# Fitting a minibinder to a helical site on a TetR family regulator

The site poses a mixed chemical problem: hydrophobic side chains lie among lysines, glutamates and a glutamine, so a binder has to cover greasy surface while accommodating charged and polar groups. The target is a TetR family transcriptional regulator from Lactobacillaceae, and the binder is a 64-residue minibinder.

Target sequence: MRTKSFDRETVLKQAVYIFWRQGYDGTSMSTLVNEMGINRQSMYDTFGDKHQLFLLALQAYYEMTKTEIKTKLTSATDLEDTLRTIFNVYAHHADTAPAGCLIVNSATELGAVDSEVGQLIGQYFKSEKVGLTEVLRQFQSELLPDVDLSVLAAILHNALVGVRVQSRINNQMIDAVINDTIRSLPWKEGKS

Starting binder: MLEKLKELLKELDENSEPYEILAELVEVFEENEGEPGSEPIQNYAKGVLSILAFFFGIPTGKIV

This is the structural model for those sequences.
């Protein structure tokens, strides 16, 4: 009888980095088995097929991003700090991390051809947009009155997706884009 | 603020992640009962509320 001698979360995180680096179509089951250090039977028993593993990897990547933002948001005290924290985590990664955002990379690779991946990513984008709306509402006193917060959040979300795309090419203008985006908000007089 | 946090907590599913996060914040306020207006605790609360807003879509604006 084979036994599982691996930590599921550690192995799933390895799969996240493989898919993040190489994409879905660029990753074979042989590559996964070899790099994750578990046999093929254990992979099927634990995660299912490559597609099921990929959906789990997208979810794990999203949770890793959420955890990093949660850690850093506890020290943010105003709208600018909050938005800068969110944008910086999405736009910047450790030098050893793959380029770009796994969620945005996967949307461009699979969104038109894989309805299950497309629906999952669509739900994440919707949640991000709703979340930005509620962040803006939380700090609404820093903004001019009568601003349509859902429209503003949609504009911010476009910028958030944009910086995640630009991070694929290590564009040196990312920080300027973040600064310009935040500066363009309808700040109440005397703010930021 | 503690009263508003407790009111929001009642609206959440007690088995949910946002409930757990908010319950921890309420506990921090209760442990510091004599200092509810302190700047470090209020700043911490804003950060936790921003997490609830961004990741769970919770309407935290009525707290702040």
């Amino acid at each position: 009888m084979r036994t599982k001698s691996f930590d599921r979360e550690t192995v799933l995180k390895q799969a996240v980095y493989i898919f993040w680096r190489q994409g879905y179509d660029g990753t074979s089951m042989s590559t996964l088995v070899n790099e994750m250090g578990i046999n093929r039977q254990s992979m099927y028993d634990t995660f299912g097929d490559k597609h099921q593993l990929f959906l789990l990897a997208l979810q794990a990547y999203y949770e890793m991003t959420k955890t990093e933002i949660k850690t850093k948001l506890t020290s943010a005290t105003d709208l600018e700090d909050t938005l800068r924290t969110i944008f910086n985590v999405y736009a910047h990664h450790a030098d050893t991390a793959p380029a770009g955002c796994l969620i945005v990379n996967s949307a461009t690779e699979l969104g038109a051809v894989d309805s299950e991946v497309g629906q999952l990513i669509g739900q994440y984008f919707k949640s991000e947009k709703v979340g930005l709306t509620e962040v803006l509402r939380q700090f609404q006193s820093e903004l001019l009155p009568d601003v349509d917060l859902s429209v503003l959040a949609a504009i911010l979300h476009n910028a958030l997706v944009g910086v995640r795309v630009q991070s694929r090419i290590n564009n040196q203008m990312i920080d300027a884009v973040i600064n310009d985006t935040i500066r363009s908000l309808p700040w109440k007089e005397g703010k930021s | 603020m503690l009263e508003k946090l407790k009111e929001l907590l009642k609206e959440l599913d007690e088995n949910s992640e946002p409930y757990e996060i908010l319950a921890e914040l309420v506990e921090v306020f209760e442990e510091n009962e004599g200092e509810p207006g302190s700047e470090p605790i209020q700043n911490y609360a804003k950060g936790v509320l921003s997490i609830l807003a961004f990741f769970f879509g919770i309407p935290t604006g009525k707290i702040v």

All structures and effects here come from a prediction model and may not reflect real binding. Mutations are always in the binder, and each candidate is built on and compared with the working design, the best so far.

## 1. F55A

Binder F55, in helix 3, packs against target K66, I69 and K70. Looked at F55A today. Predicted call: greatly reduces binding. The model finds no reliable pose. Alanine is probably too short to cover the isoleucine and the hydrocarbon stems of the lysines.

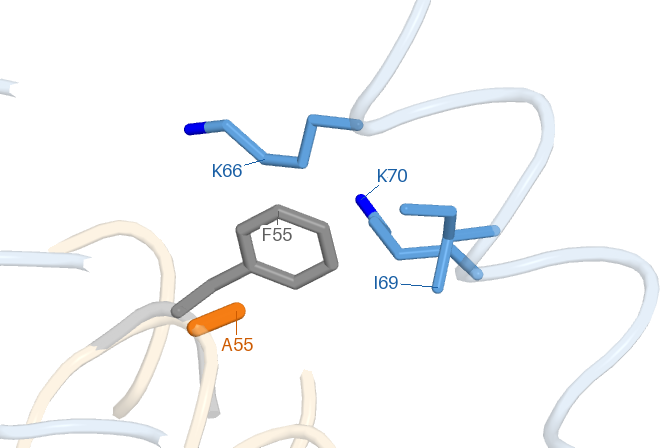
F55A overlaid on the earlier pose by target K66, I69 and K70, with the old side chain gray, the new one orange and target residues blue. Dashes in these pictures mark polar contacts in a single prediction; the discussion ignores those that don't recur across predictions.

## 2. F55D + I58V

F55 rests on target K66, I69 and K70, while loop residue I58 grazes target E134. From what the model says, F55D + I58V likely diminishes binding severely. No dependable complex forms. Aspartate might seem to suit lysines, but it probably makes a poor cover for their stems and I69. The two mutations are not separated here.

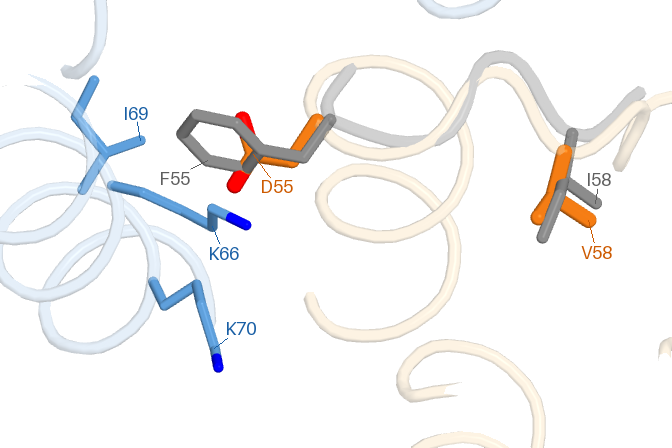
F55D + I58V overlaid on the earlier pose, with target K66, I69 and K70.

## 3. F54G

Binder F54, in helix 3, sits among target I86, Y90, G131, L132 and V135. F54G is a large predicted loss for binding. The binder's placement becomes uncertain. Glycine presumably leaves this hydrophobic pocket empty, and may also loosen the helix.

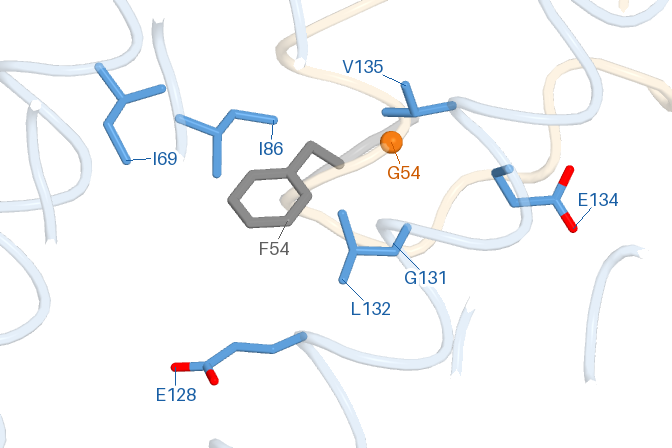
F54G overlaid on the earlier pose, with target residues including I86, G131, L132 and V135.

## 4. A53V + F55L

A53, in helix 3, lies against target E134 and V135, and F55 against target K66, I69 and K70. Looked at A53V + F55L today. Predicted call: sharply reduces binding. There is no trustworthy pose to inspect. Branched valine could crowd a spot sized for alanine, but this pair alone cannot assign responsibility.

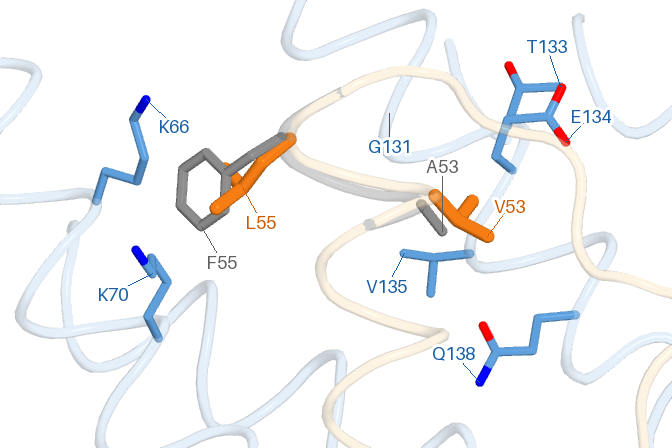
A53V + F55L overlaid on the earlier pose, with target residues including K66, K70, E134 and V135.

## 5. L5I + I58V

L5, in helix 1, has no lasting target contact, and I58 only brushes target E134. From what the model says, L5I + I58V likely diminishes binding. The new residues' contacts are unchanged, but binder E17 loses its salt bridge to target K66 and binder Y44 leaves target T74. An indirect shift is possible, though the contacts do not establish a cause.

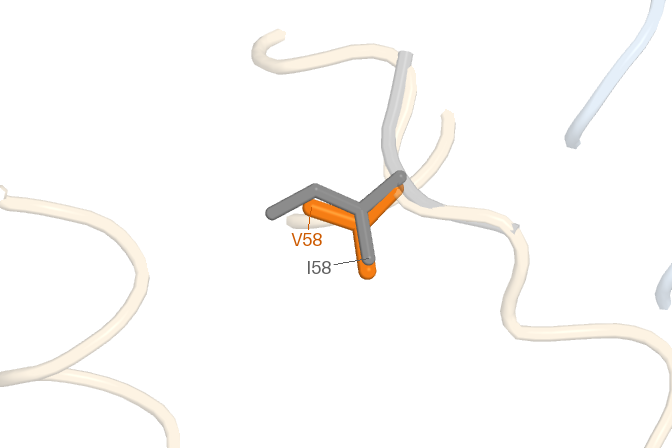
I58V, with no target residue close enough to draw.

## 6. F55D + P59R

F55 covers target K66, I69 and K70, and loop residue P59 skims target E134. F55D + P59R is a heavy loss for predicted binding. The model cannot settle on a pose. Both candidates with D55 fare alike, which casts suspicion on the aspartate, although removing proline could also loosen the loop.

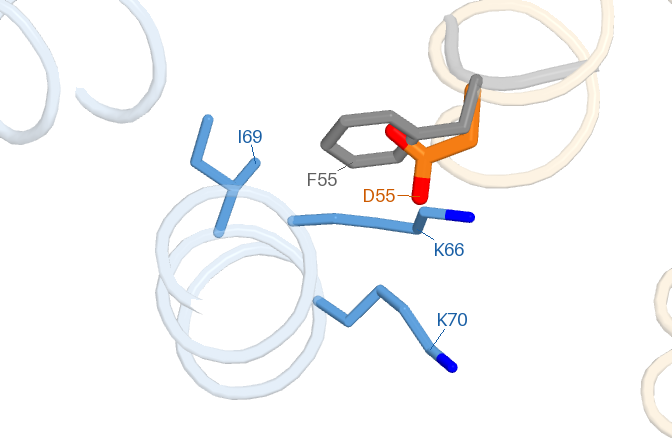
F55D overlaid on the earlier pose, with target K66, I69 and K70.

## 7. E17R

Binder E17, in helix 2, forms salt bridges with target K66 and K70. Looked at E17R today. Predicted call: greatly reduces binding. No convincing arrangement remains. Reversing the charge probably turns attraction to the lysines into repulsion.

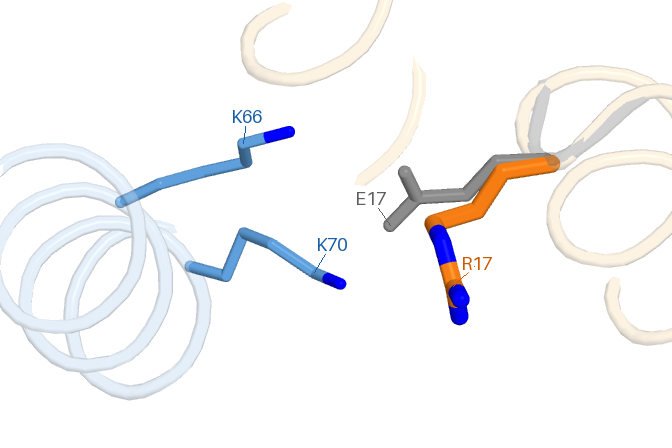
E17R overlaid on the earlier pose, with target K66 and K70.

## 8. E17H + K46M

E17 pairs with target K66 and K70, while K46, in helix 3, makes a backbone hydrogen bond to target Q138. From what the model says, E17H + K46M likely diminishes binding severely. The pose is unresolved. Methionine keeps the backbone groups, whereas histidine lacks the negative charge, so E17H is the likelier cause, though it is not isolated.

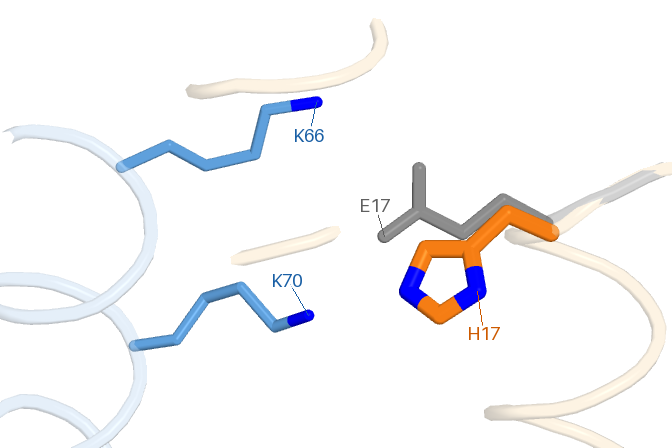
E17H overlaid on the earlier pose, with target K66 and K70.

## 9. Y44E + G47R

In helix 3, Y44 leans on target T74, and G47 lightly meets target L73, T74 and A76. Y44E + G47R is a large predicted loss for binding. The model gives no reliable placement. Arginine may not fit where the helix passes so close to the target, and glutamate gives up aromatic packing; either could matter.

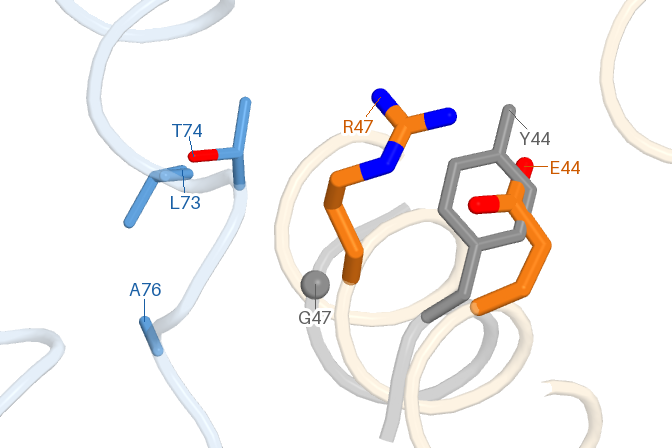
Y44E + G47R, with target L73, T74 and A76.

## 10. E17P + F54L

E17 bridges to target K66 and K70, and F54 occupies the target pocket around I86, Y90 and L132. Looked at E17P + F54L today. Predicted call: sharply reduces binding. No firm pose emerges. Proline removes the charge and may distort helix 2, while leucine may underfill the pocket. Their shares are unknown.

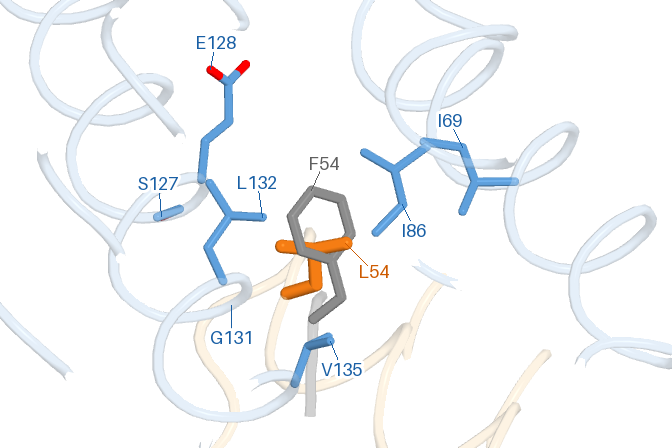
F54L, with target residues including I69, I86, L132 and V135.

## 11. G47F + S50N

G47 sits just off target L73, T74 and A76, and S50, also in helix 3, hydrogen bonds to target Q138 through backbone and side chain. From what the model says, G47F + S50N likely diminishes binding severely. The complex is poorly defined. Bulk at 47 is again a suspect, but asparagine could also upset the geometry at Q138.

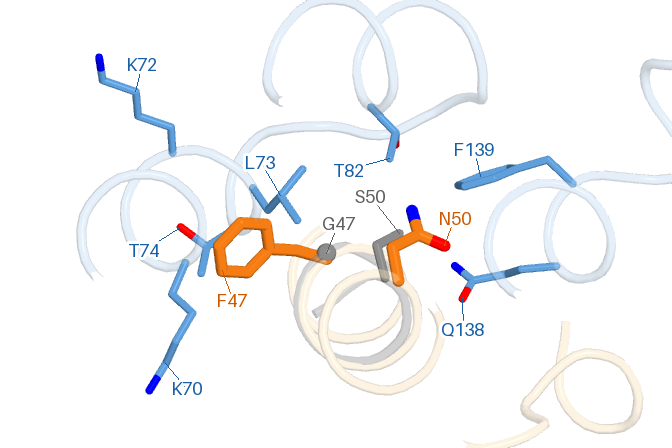
G47F + S50N overlaid on the earlier pose, with target residues including L73, T74 and Q138.

## 12. F55L

F55 lies across target K66, I69 and K70. F55L is a large predicted gain for binding, and becomes the working design. Leucine keeps those contacts, and binder F54 now also reaches target I69. The E17 bridge to target K66 and the Y44 contact with target T74 disappear, so neither seems essential.

A smaller side chain that is still substantial and hydrophobic may let the helix seat better. The result also points to A53V as the problem in candidate 4.

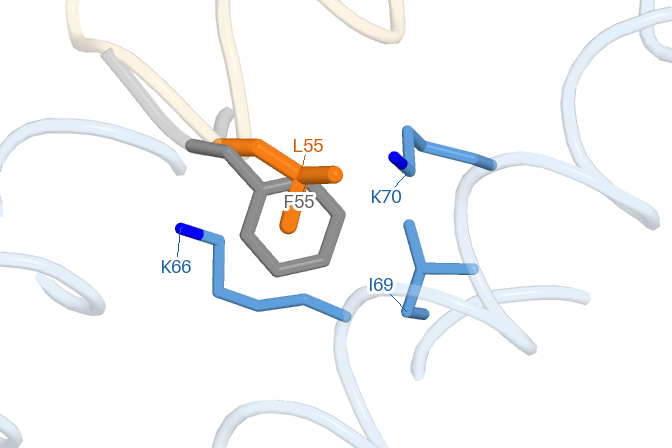
F55L, with target K66, I69 and K70.

## 13. I51V + I63V

I51, in helix 3, packs against target K70 and L73, while loop residue I63 has no consistent target contact. Looked at I51V + I63V today. Predicted call: enhances binding. Both join F55L in the working design. V51 keeps the same partners, and binder S50 now packs against target L73. Trimming position 51 may allow a closer approach, but neither mutation can take the credit alone.

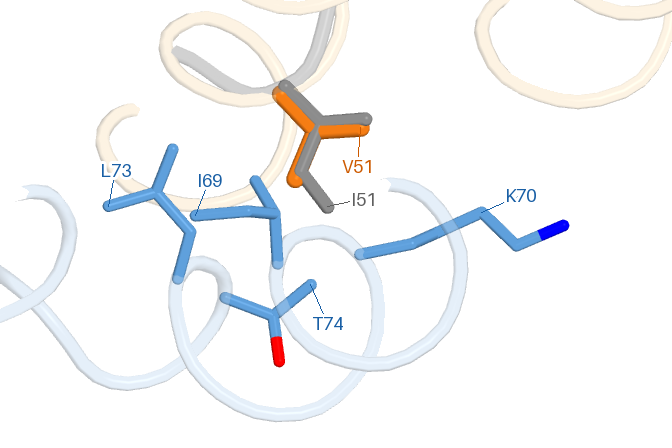
I51V, with target I69, K70, L73 and T74.

## 14. G61A

Loop residue G61 makes glancing contact with target R137 and Q138. From what the model says, G61A likely has no appreciable effect on binding. Alanine packs against R137, but this small peripheral contact apparently adds little. The working design keeps glycine.

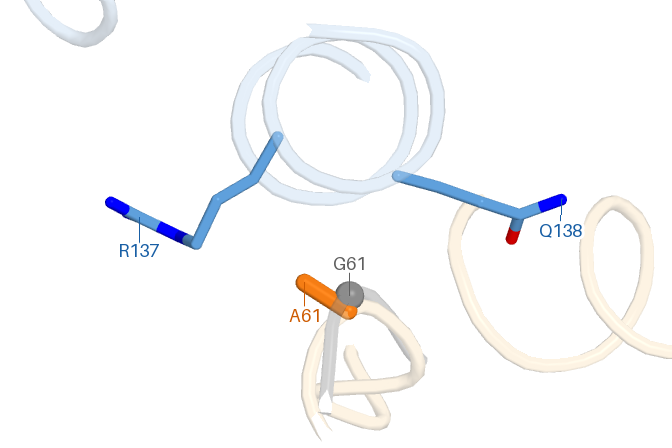
G61A, with target R137 and Q138.

## 15. I58V

I58 has only a faint contact with target E134. I58V is about binding-neutral in the prediction and is not retained. Valine brushes E134 in the same way, so the missing carbon probably does little. This suggests that the partner mutations drove the losses in candidates 2 and 5, although the background has since changed.

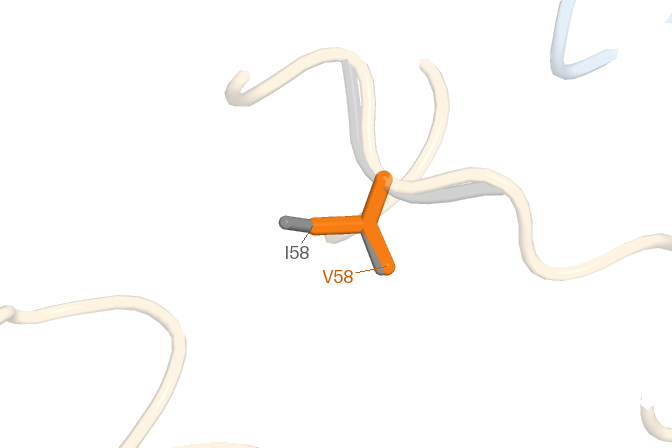
I58V, with no target residue near enough to show.

## 16. V51I + I58V

V51 rests on target K70 and L73, and I58 grazes target E134. Looked at V51I + I58V today. Predicted call: does next to nothing to binding. I51 also reaches target T74, while binder S50 loses its packing on target L73, perhaps an even trade. The working design stands. Either residue seems acceptable at 51, leaving the source of the gain in candidate 13 uncertain.

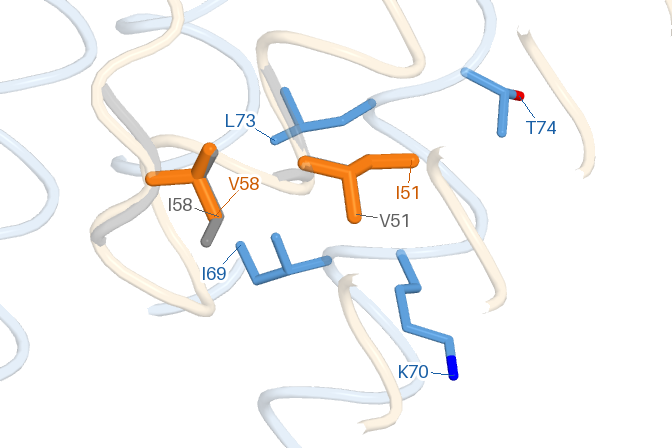
V51I + I58V, with target I69, K70, L73 and T74.

## 17. G34D

Loop residue G34 makes no sustained contact with the target. From what the model says, G34D likely leaves binding about unchanged. Aspartate also stays clear of the target, which presumably explains the indifference, and it is not carried forward.

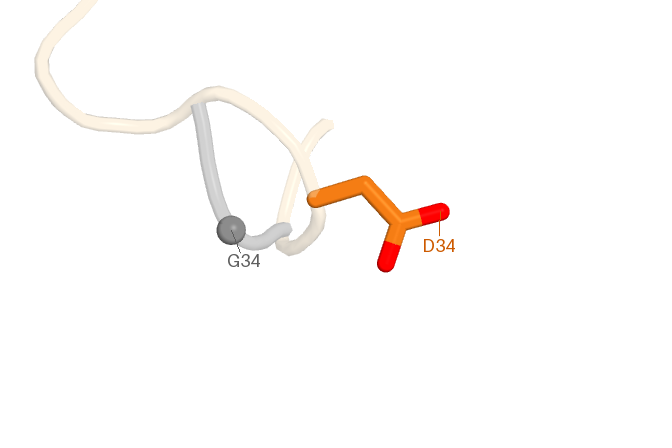
G34D, with no target residue close enough to draw.

## The resulting design

The best design is candidate 13, carrying I51V + F55L + I63V. It is predicted to bind far better than the starting binder, with a confidently modelled interface.

Final binder: MLEKLKELLKELDENSEPYEILAELVEVFEENEGEPGSEPIQNYAKGVLSVLAFLFGIPTGKVV

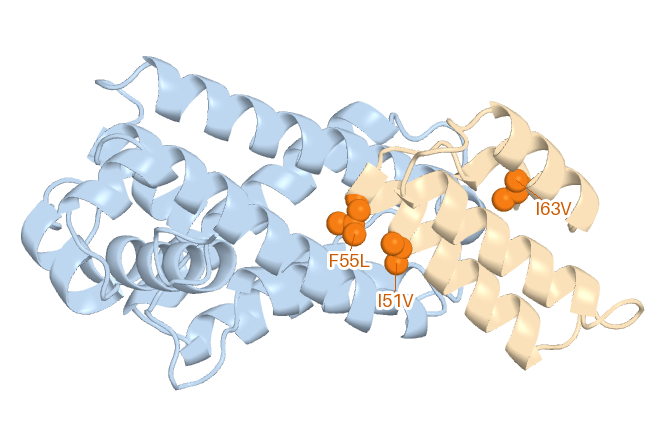
The whole final complex, with the target pale blue, the binder pale orange and the side chains that differ from the start as orange spheres.

## What this target wants

The predictions favor an interface carried by binder helix 3. Phenylalanine at 54 fills the hydrophobic pocket of target I69, I86, Y90, G131, L132 and V135. Position 55 suits a medium aliphatic side chain over target K66, I69 and K70, with leucine clearly preferred to phenylalanine. Valine or isoleucine serves at 51, against target K70 and L73, and small alanine suits 53, against target E134 and V135.

Around this core, the predictions favor glutamate at binder 17, paired with target K70. The best design also holds target Q138 through hydrogen bonds from S50, T60 and the K46 backbone, plus packing from V64, while N43 and K46 rest on target T77. These contacts are not tested individually.

The clearest predicted things to avoid are glycine at 54, alanine at 55 and a positive charge at 17. Aspartate at 55, valine at 53 and bulk at 47 also look unfavorable, though they appear only in paired mutations. The changes tried at loop positions 34, 58 and 61 offer no predicted benefit.